A nanobody against a bacterial 8-oxo-dGTP diphosphatase

Let's begin with a tyrosine. It sits in a loop of our target, the 8-oxo-dGTP diphosphatase of a candidate division Zixibacteria bacterium, and offers a binder a broad aromatic face. Our binder is a nanobody, and we will change it round by round. All the structures and binding outcomes here come from computation, and none has been measured.

Here is the target: MKVVAAAILINDGKIFIAKRKLFAEGPEKWEFPNGKMQLGETPEQCLQRAMQEEFRMNIHIGDLYGESSYEYGQGSIKLMAFRVNWEGGDIISSSHDDFKWVDIADLRSFYFAPADMPIVEKLIKEGNGN

And here is the starting nanobody: QVQLQESGGGLVQAGGSLRLSCAASGSNVELFFMGWYRQAPGKQRELVAVIGGELTYYADSVKGRFTISRDNAKNTVYLQMDSLRPEDTAVYYCNADLGLLDDARYWGQGTQVTVSS

Structure prediction before any mutation:
Amino acid sequence: MKVVAAAILINDGKIFIAKRKLFAEGPEKWEFPNGKMQLGETPEQCLQRAMQEEFRMNIHIGDLYGESSYEYGQGSIKLMAFRVNWEGGDIISSSHDDFKWVDIADLRSFYFAPADMPIVEKLIKEGNGN
Amino acid sequence: QVQLQESGGGLVQAGGSLRLSCAASGSNVELFFMGWYRQAPGKQRELVAVIGGELTYYADSVKGRFTISRDNAKNTVYLQMDSLRPEDTAVYYCNADLGLLDDARYWGQGTQVTVSS
């Protein structure tokens, strides 16, 4: 079981998303900022480390927003999405080409991994006045 | 282990059409980015098309001529190639990429497409 911890960071009604540098050609692939849990970490410690290392951001970890599990071949993954608050630090990314603050209603126009889509759909459904 | 098997390649005259298939086994690939890449002799492998969720992407060189699609019930992805040109000659590879883990990326063995003038 591999755990990926992701940040649901909403500020002034916009959500923070990032684009990976992994493809020289092809679609812009967008994601919520995330980290892969290392041995001896909690999911919260993983996310705090990843946000600091990847974006130089200090965050406060809030409630678990959503989670999903997926089996693939001989492996499995658990995605754990936490609400976070940005407490400081300048945004500097070493692993992403770009980042944006976007309206939640527009998330479907960004090319997310299909495994992220349950979280994206939950955000859109809840963000439409609920 | 996810395994990908391409089929449908062959020899075709310029202007013709082919449909490539990529059958996946070992896991349901519905939540993967599924893609087609190609490599001509002496060239680097290049992306042709990707499908993930509701969105598709095409390289500029194939837009309007190629269509990627999938049938989740058959765990299969397709590439319809129309108006083929000699420069489309390459080995075409199927790719499955979960997008969340670097080690959840799989490749087929490839199928040859040859377009004669």

Numbering runs straight along each chain, with no antibody scheme. Our tyrosine is the target's Tyr111, in a loop that leads into a helix at Pro114. Strands nearby carry Tyr70, Tyr72 and Ile77, and another loop carries Glu25, Gly26 and Pro27.

We start with Leu31Thr + Phe33Val, both in the binder's CDR1. Predicted affinity is far lower than for the starting design. Leu31 lay against the target's Tyr70 and Pro114, while Phe33 reached Lys29 and the whole stretch from Tyr111 to Pro114. The variant cannot be placed reliably, so its contacts are unknown. Both side chains shrink, and this round cannot separate their effects.

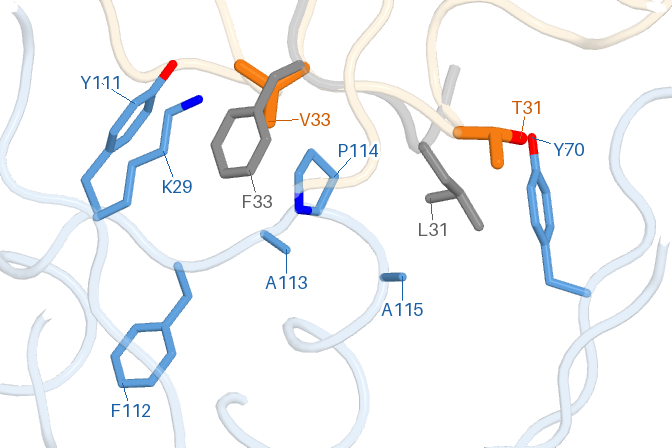
Leu31Thr + Phe33Val, overlaid on the earlier pose near the target's Tyr70 and Tyr111 to Ala115, with old side chains gray, new ones orange and target residues blue. Each close-up shows one of several predicted models, with close polar atoms joined by dashes; the text counts only contacts that most of the models share.

Next comes Phe33Thr alone, and the computed effect is strongly unfavorable for binding. Again there is no trustworthy pose. A small polar side chain presumably cannot cover the surface that the ring did.

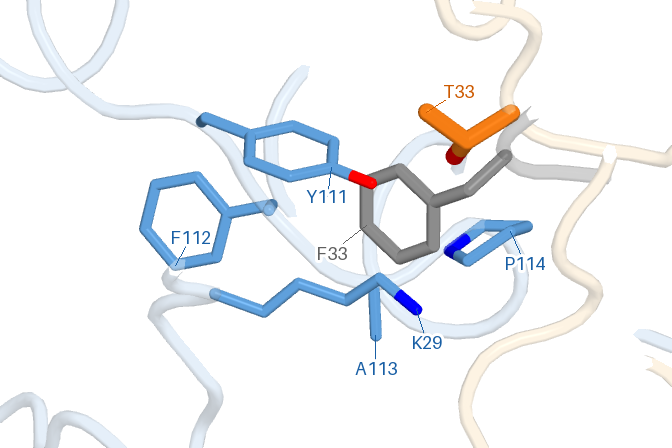
Phe33Thr beside the target's Lys29 and Tyr111 to Pro114.

Now to CDR3, with Leu101Ser. Binding-wise, this variant is predicted to be essentially unchanged. The leucine touched the target's Lys2, Lys36, Tyr72 and Ile77, whereas the serine makes a hydrogen bond to Asn34. That polar contact may offset the lost packing. We keep the leucine.

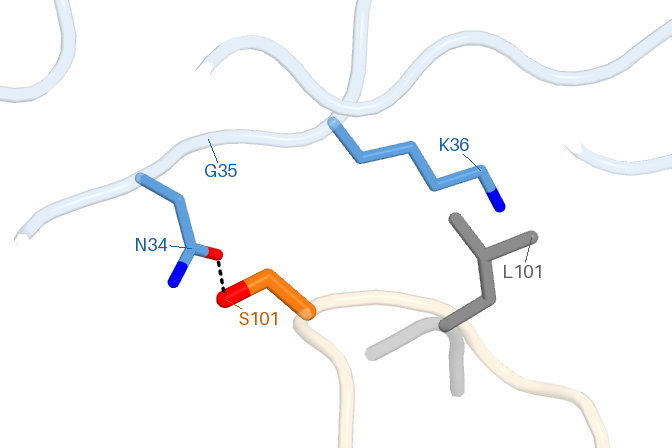
Leu101Ser near the target's Asn34 and Lys36, with the old binder overlaid on the new pose.

With Phe33Tyr, modelled binding to the target is diminished. The swap adds only a hydroxyl, yet the complex becomes uncertain. Perhaps the space between the target's Lys29 and Pro114 cannot accommodate a polar tip, but without a dependable pose that is a guess.

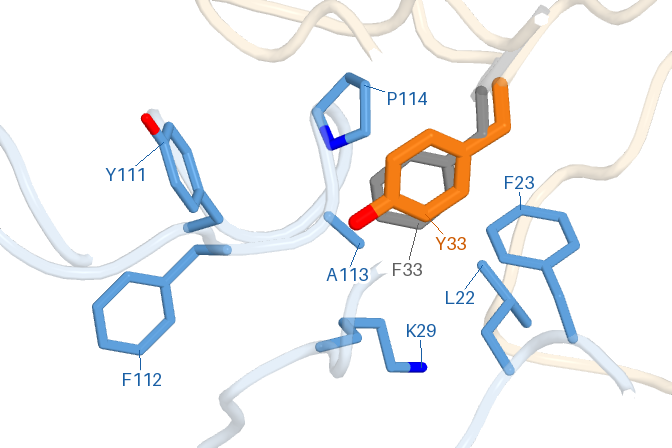
Phe33Tyr among the target's Leu22, Phe23, Lys29 and Tyr111 to Pro114.

We turn to CDR2 for Gly53Asn + Tyr57Trp, and the model reports improved binding. Gly53 only grazed the target's Pro114, while the asparagine reaches Met117. The tryptophan keeps the tyrosine's contacts with Gly26 and Pro27 and adds Tyr111, although the binder's Phe33 loses touch with that residue. Either larger side chain could be helping. We carry both forward.

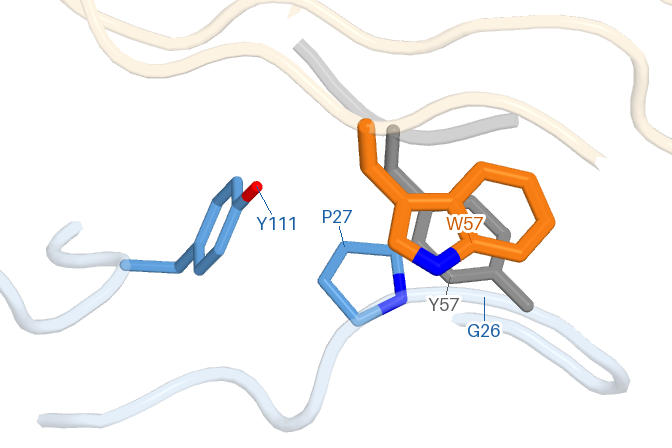
Tyr57Trp against the target's Gly26, Pro27 and Tyr111.

On this prediction, Leu98Phe in CDR3 would make binding stronger. The leucine already met the target's Tyr70, Tyr72 and Ile77, and the ring extends to Ala115, apparently filling this nonpolar patch more fully. Elsewhere, the binder's Phe33 regains Tyr111 and its Asn53 forms a hydrogen bond to the backbone of Phe112, while CDR1 gives up contacts with Tyr72. Phe98 joins the best design so far.

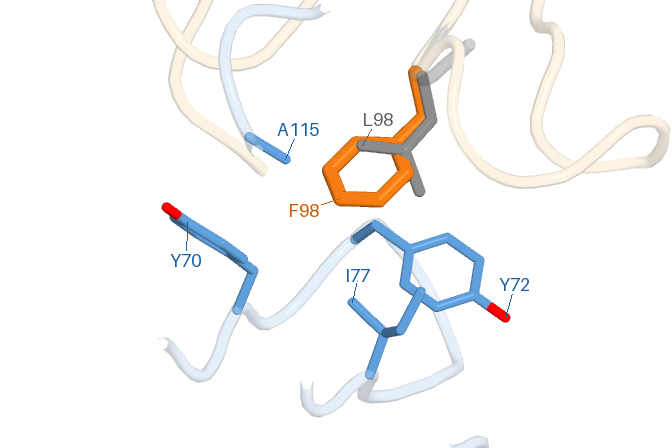
Leu98Phe among the target's Tyr70, Tyr72, Ile77 and Ala115.

For Phe33Leu, predicted affinity is lower than for the best design so far. Leucine retains most of the ring's partners but misses the target's Phe112, and the binder's Asn53 slips off Pro114. Being hydrophobic seems insufficient here, so size and shape probably matter too.

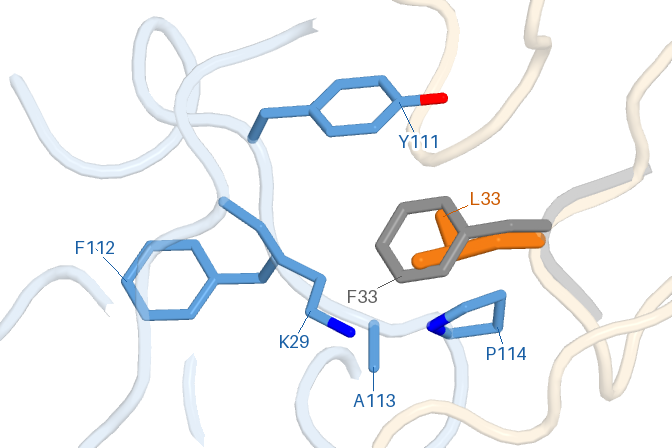
Phe33Leu beside the target's Lys29 and Tyr111 to Pro114.

Then we have Phe98Asp, whose computed effect is sharply unfavorable for binding. The aspartate makes a hydrogen bond to the target's Tyr72 but abandons Tyr70, Ile77 and Ala115. The binder also loses the bond from Asn53 to Phe112 and a salt bridge from Asp97 to Lys29. A charge on a nonpolar patch gives up favorable contact with water, a cost the new bond probably cannot repay.

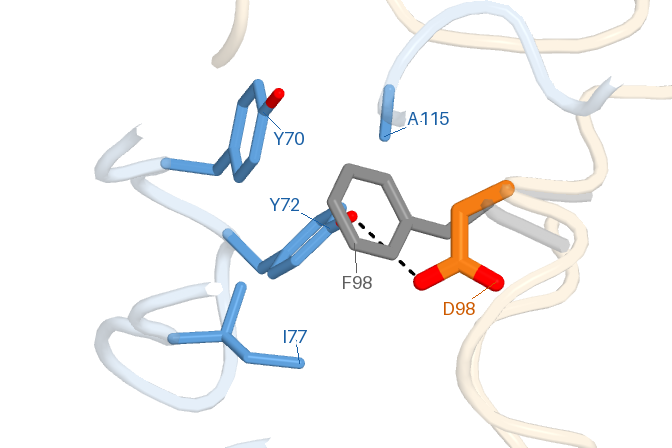
Phe98Asp with the target's Tyr70, Tyr72, Ile77 and Ala115.

Take Ala104Leu, also in CDR3. In the prediction, binding is improved. Alanine touched just the target's Tyr72, and leucine spans both Tyr72 and Ile77, plausibly burying more hydrophobic surface. Its neighbors adjust: Phe98 leaves the two tyrosines, and Leu100 trades Ile77 for Leu79. The binder's Gly26 also gains a backbone hydrogen bond with the target's Gly73. We keep Leu104.

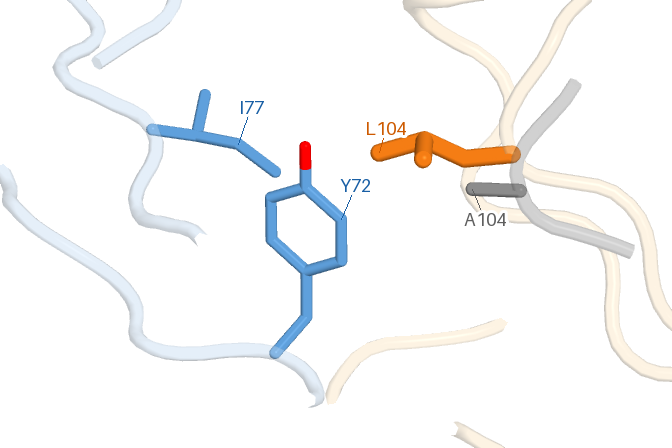
Ala104Leu next to the target's Tyr72 and Ile77.

In this new background we repeat Phe33Leu, and modelled binding is greatly diminished. Of the ring's partners, leucine now holds only Tyr111. The binder's hydrogen bonds from Gly26 to Gly73, Gly52 to Tyr111 and Asn53 to Phe112 all vanish, which suggests that the ring helps seat the surrounding loops.

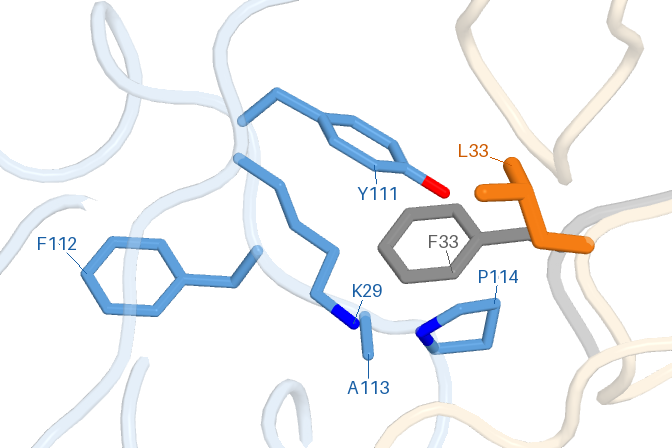
Phe33Leu in the Leu104 background, with the target's Lys29 and Tyr111 to Pro114.

For Phe98Tyr, the model returns impaired binding. Tyrosine keeps the target's Ile77 and Ala115 and even adds Tyr70, but the binder's Gly26 loses its bond to Gly73 and Leu100 leaves Asp116. As with aspartate, a polar group may sit poorly here, though the contacts alone don't settle it.

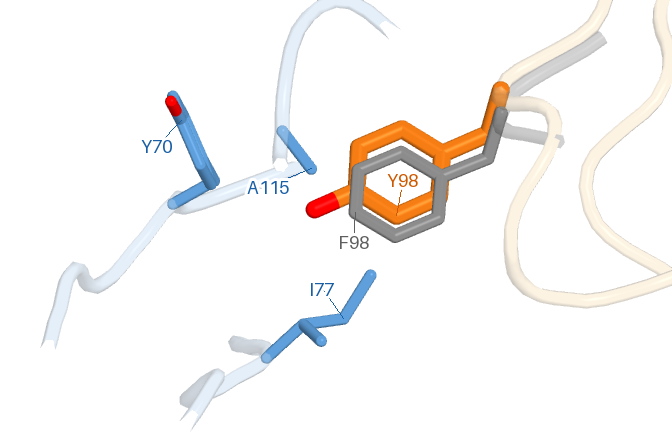
Phe98Tyr near the target's Tyr70, Ile77 and Ala115.

Ser27His, in CDR1, is expected to make binding no different. Serine rests against the target's Tyr72, and histidine merely brushes it. This contact seems to matter little, and serine stays.

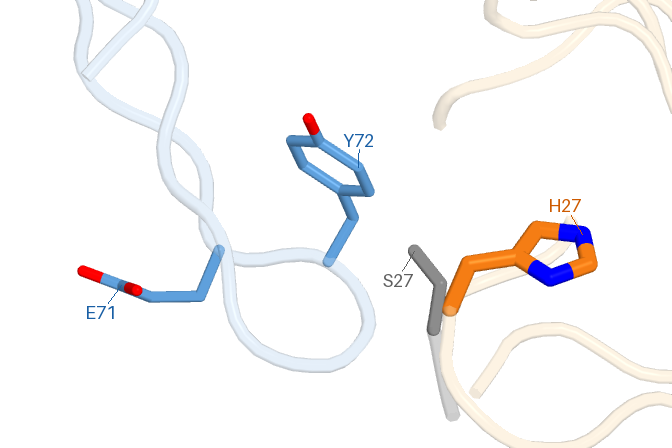
Ser27His beside the target's Glu71 and Tyr72.

Back in CDR2, Leu55Phe gives lower predicted affinity. Leucine both touched the target's Tyr111 and made a backbone hydrogen bond to it, and phenylalanine keeps only the packing. The binder's Phe33, Val50 and Gly52 lose their hold on Tyr111 too, despite a new salt bridge from Asp102 to the target's Arg20. The rigid ring may crowd its neighbors away.

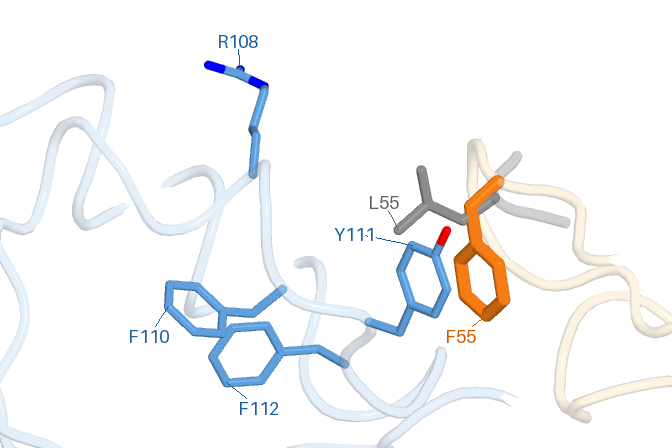
Leu55Phe with the target's Arg108 and Phe110 to Phe112.

Now consider Gly52Ala + Leu55Arg, where the computed effect is favorable for binding. Alanine preserves glycine's backbone bond to the target's Tyr111 and adds packing with Tyr111 and Pro114. Arginine keeps both of leucine's interactions with Tyr111, and its flexible chain reaches out to form hydrogen bonds with the backbone of Arg108 and Ser109. We cannot divide the credit, and both swaps go forward.

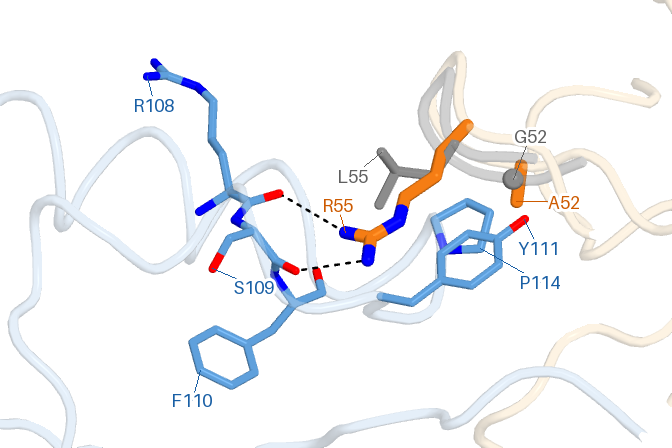
Gly52Ala + Leu55Arg around the target's Arg108 to Tyr111 and Pro114.

With Trp57Phe, binding is predicted to be about unchanged. The smaller ring lets go of the target's Glu25 but still covers Gly26 and Pro27, which seems to be enough. Tryptophan stays.

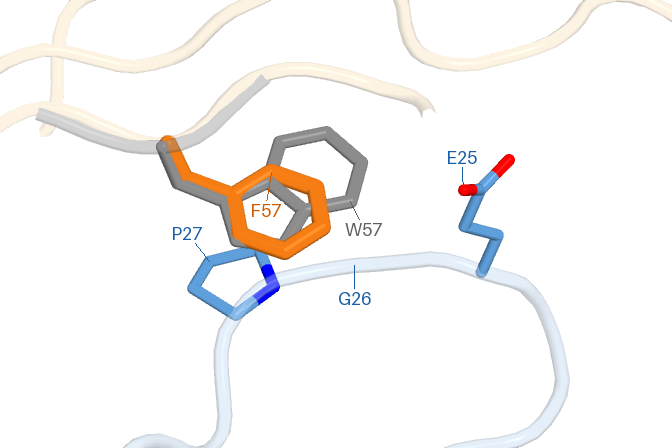
Trp57Phe against the target's Glu25, Gly26 and Pro27.

The best design overall therefore carries Gly52Ala + Gly53Asn + Leu55Arg + Tyr57Trp + Leu98Phe + Ala104Leu. Its predicted binding is far better than at the start, and its interface is modelled with confidence.

Here is its sequence: QVQLQESGGGLVQAGGSLRLSCAASGSNVELFFMGWYRQAPGKQRELVAVIANERTWYADSVKGRFTISRDNAKNTVYLQMDSLRPEDTAVYYCNADFGLLDDLRYWGQGTQVTVSS

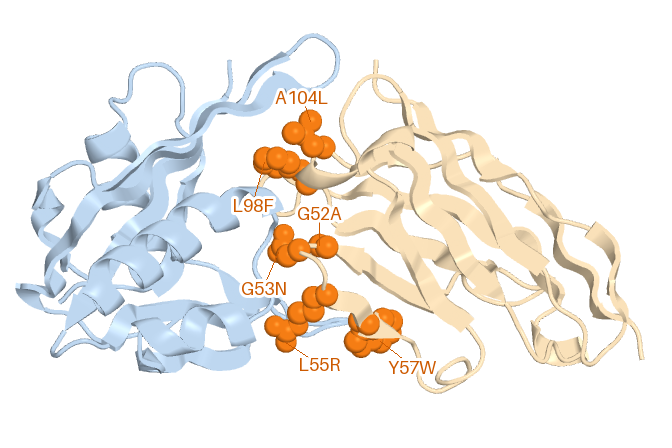
The whole final complex, with the target pale blue, the binder pale orange and the side chains that differ from the start as orange spheres.

So what does this target want? The predictions favor phenylalanine at binder position 33, against the target's Lys29 and Tyr111 to Pro114. Around it they favor a CDR2 that bonds to the target's backbone, with alanine at 52, asparagine at 53 and arginine at 55, though each arrived in a paired swap. Either tryptophan or phenylalanine at 57 can cover the target's Gly26 and Pro27. In CDR3 they favor nonpolar bulk, with Phe98 on the target's Ile77 and Ala115, and Leu104 on its Tyr72 and Ile77. Binder positions 27 and 101 look more forgiving. What they disfavor is a smaller or hydroxyl-bearing residue at 33, a charge or hydroxyl at 98, and phenylalanine at 55.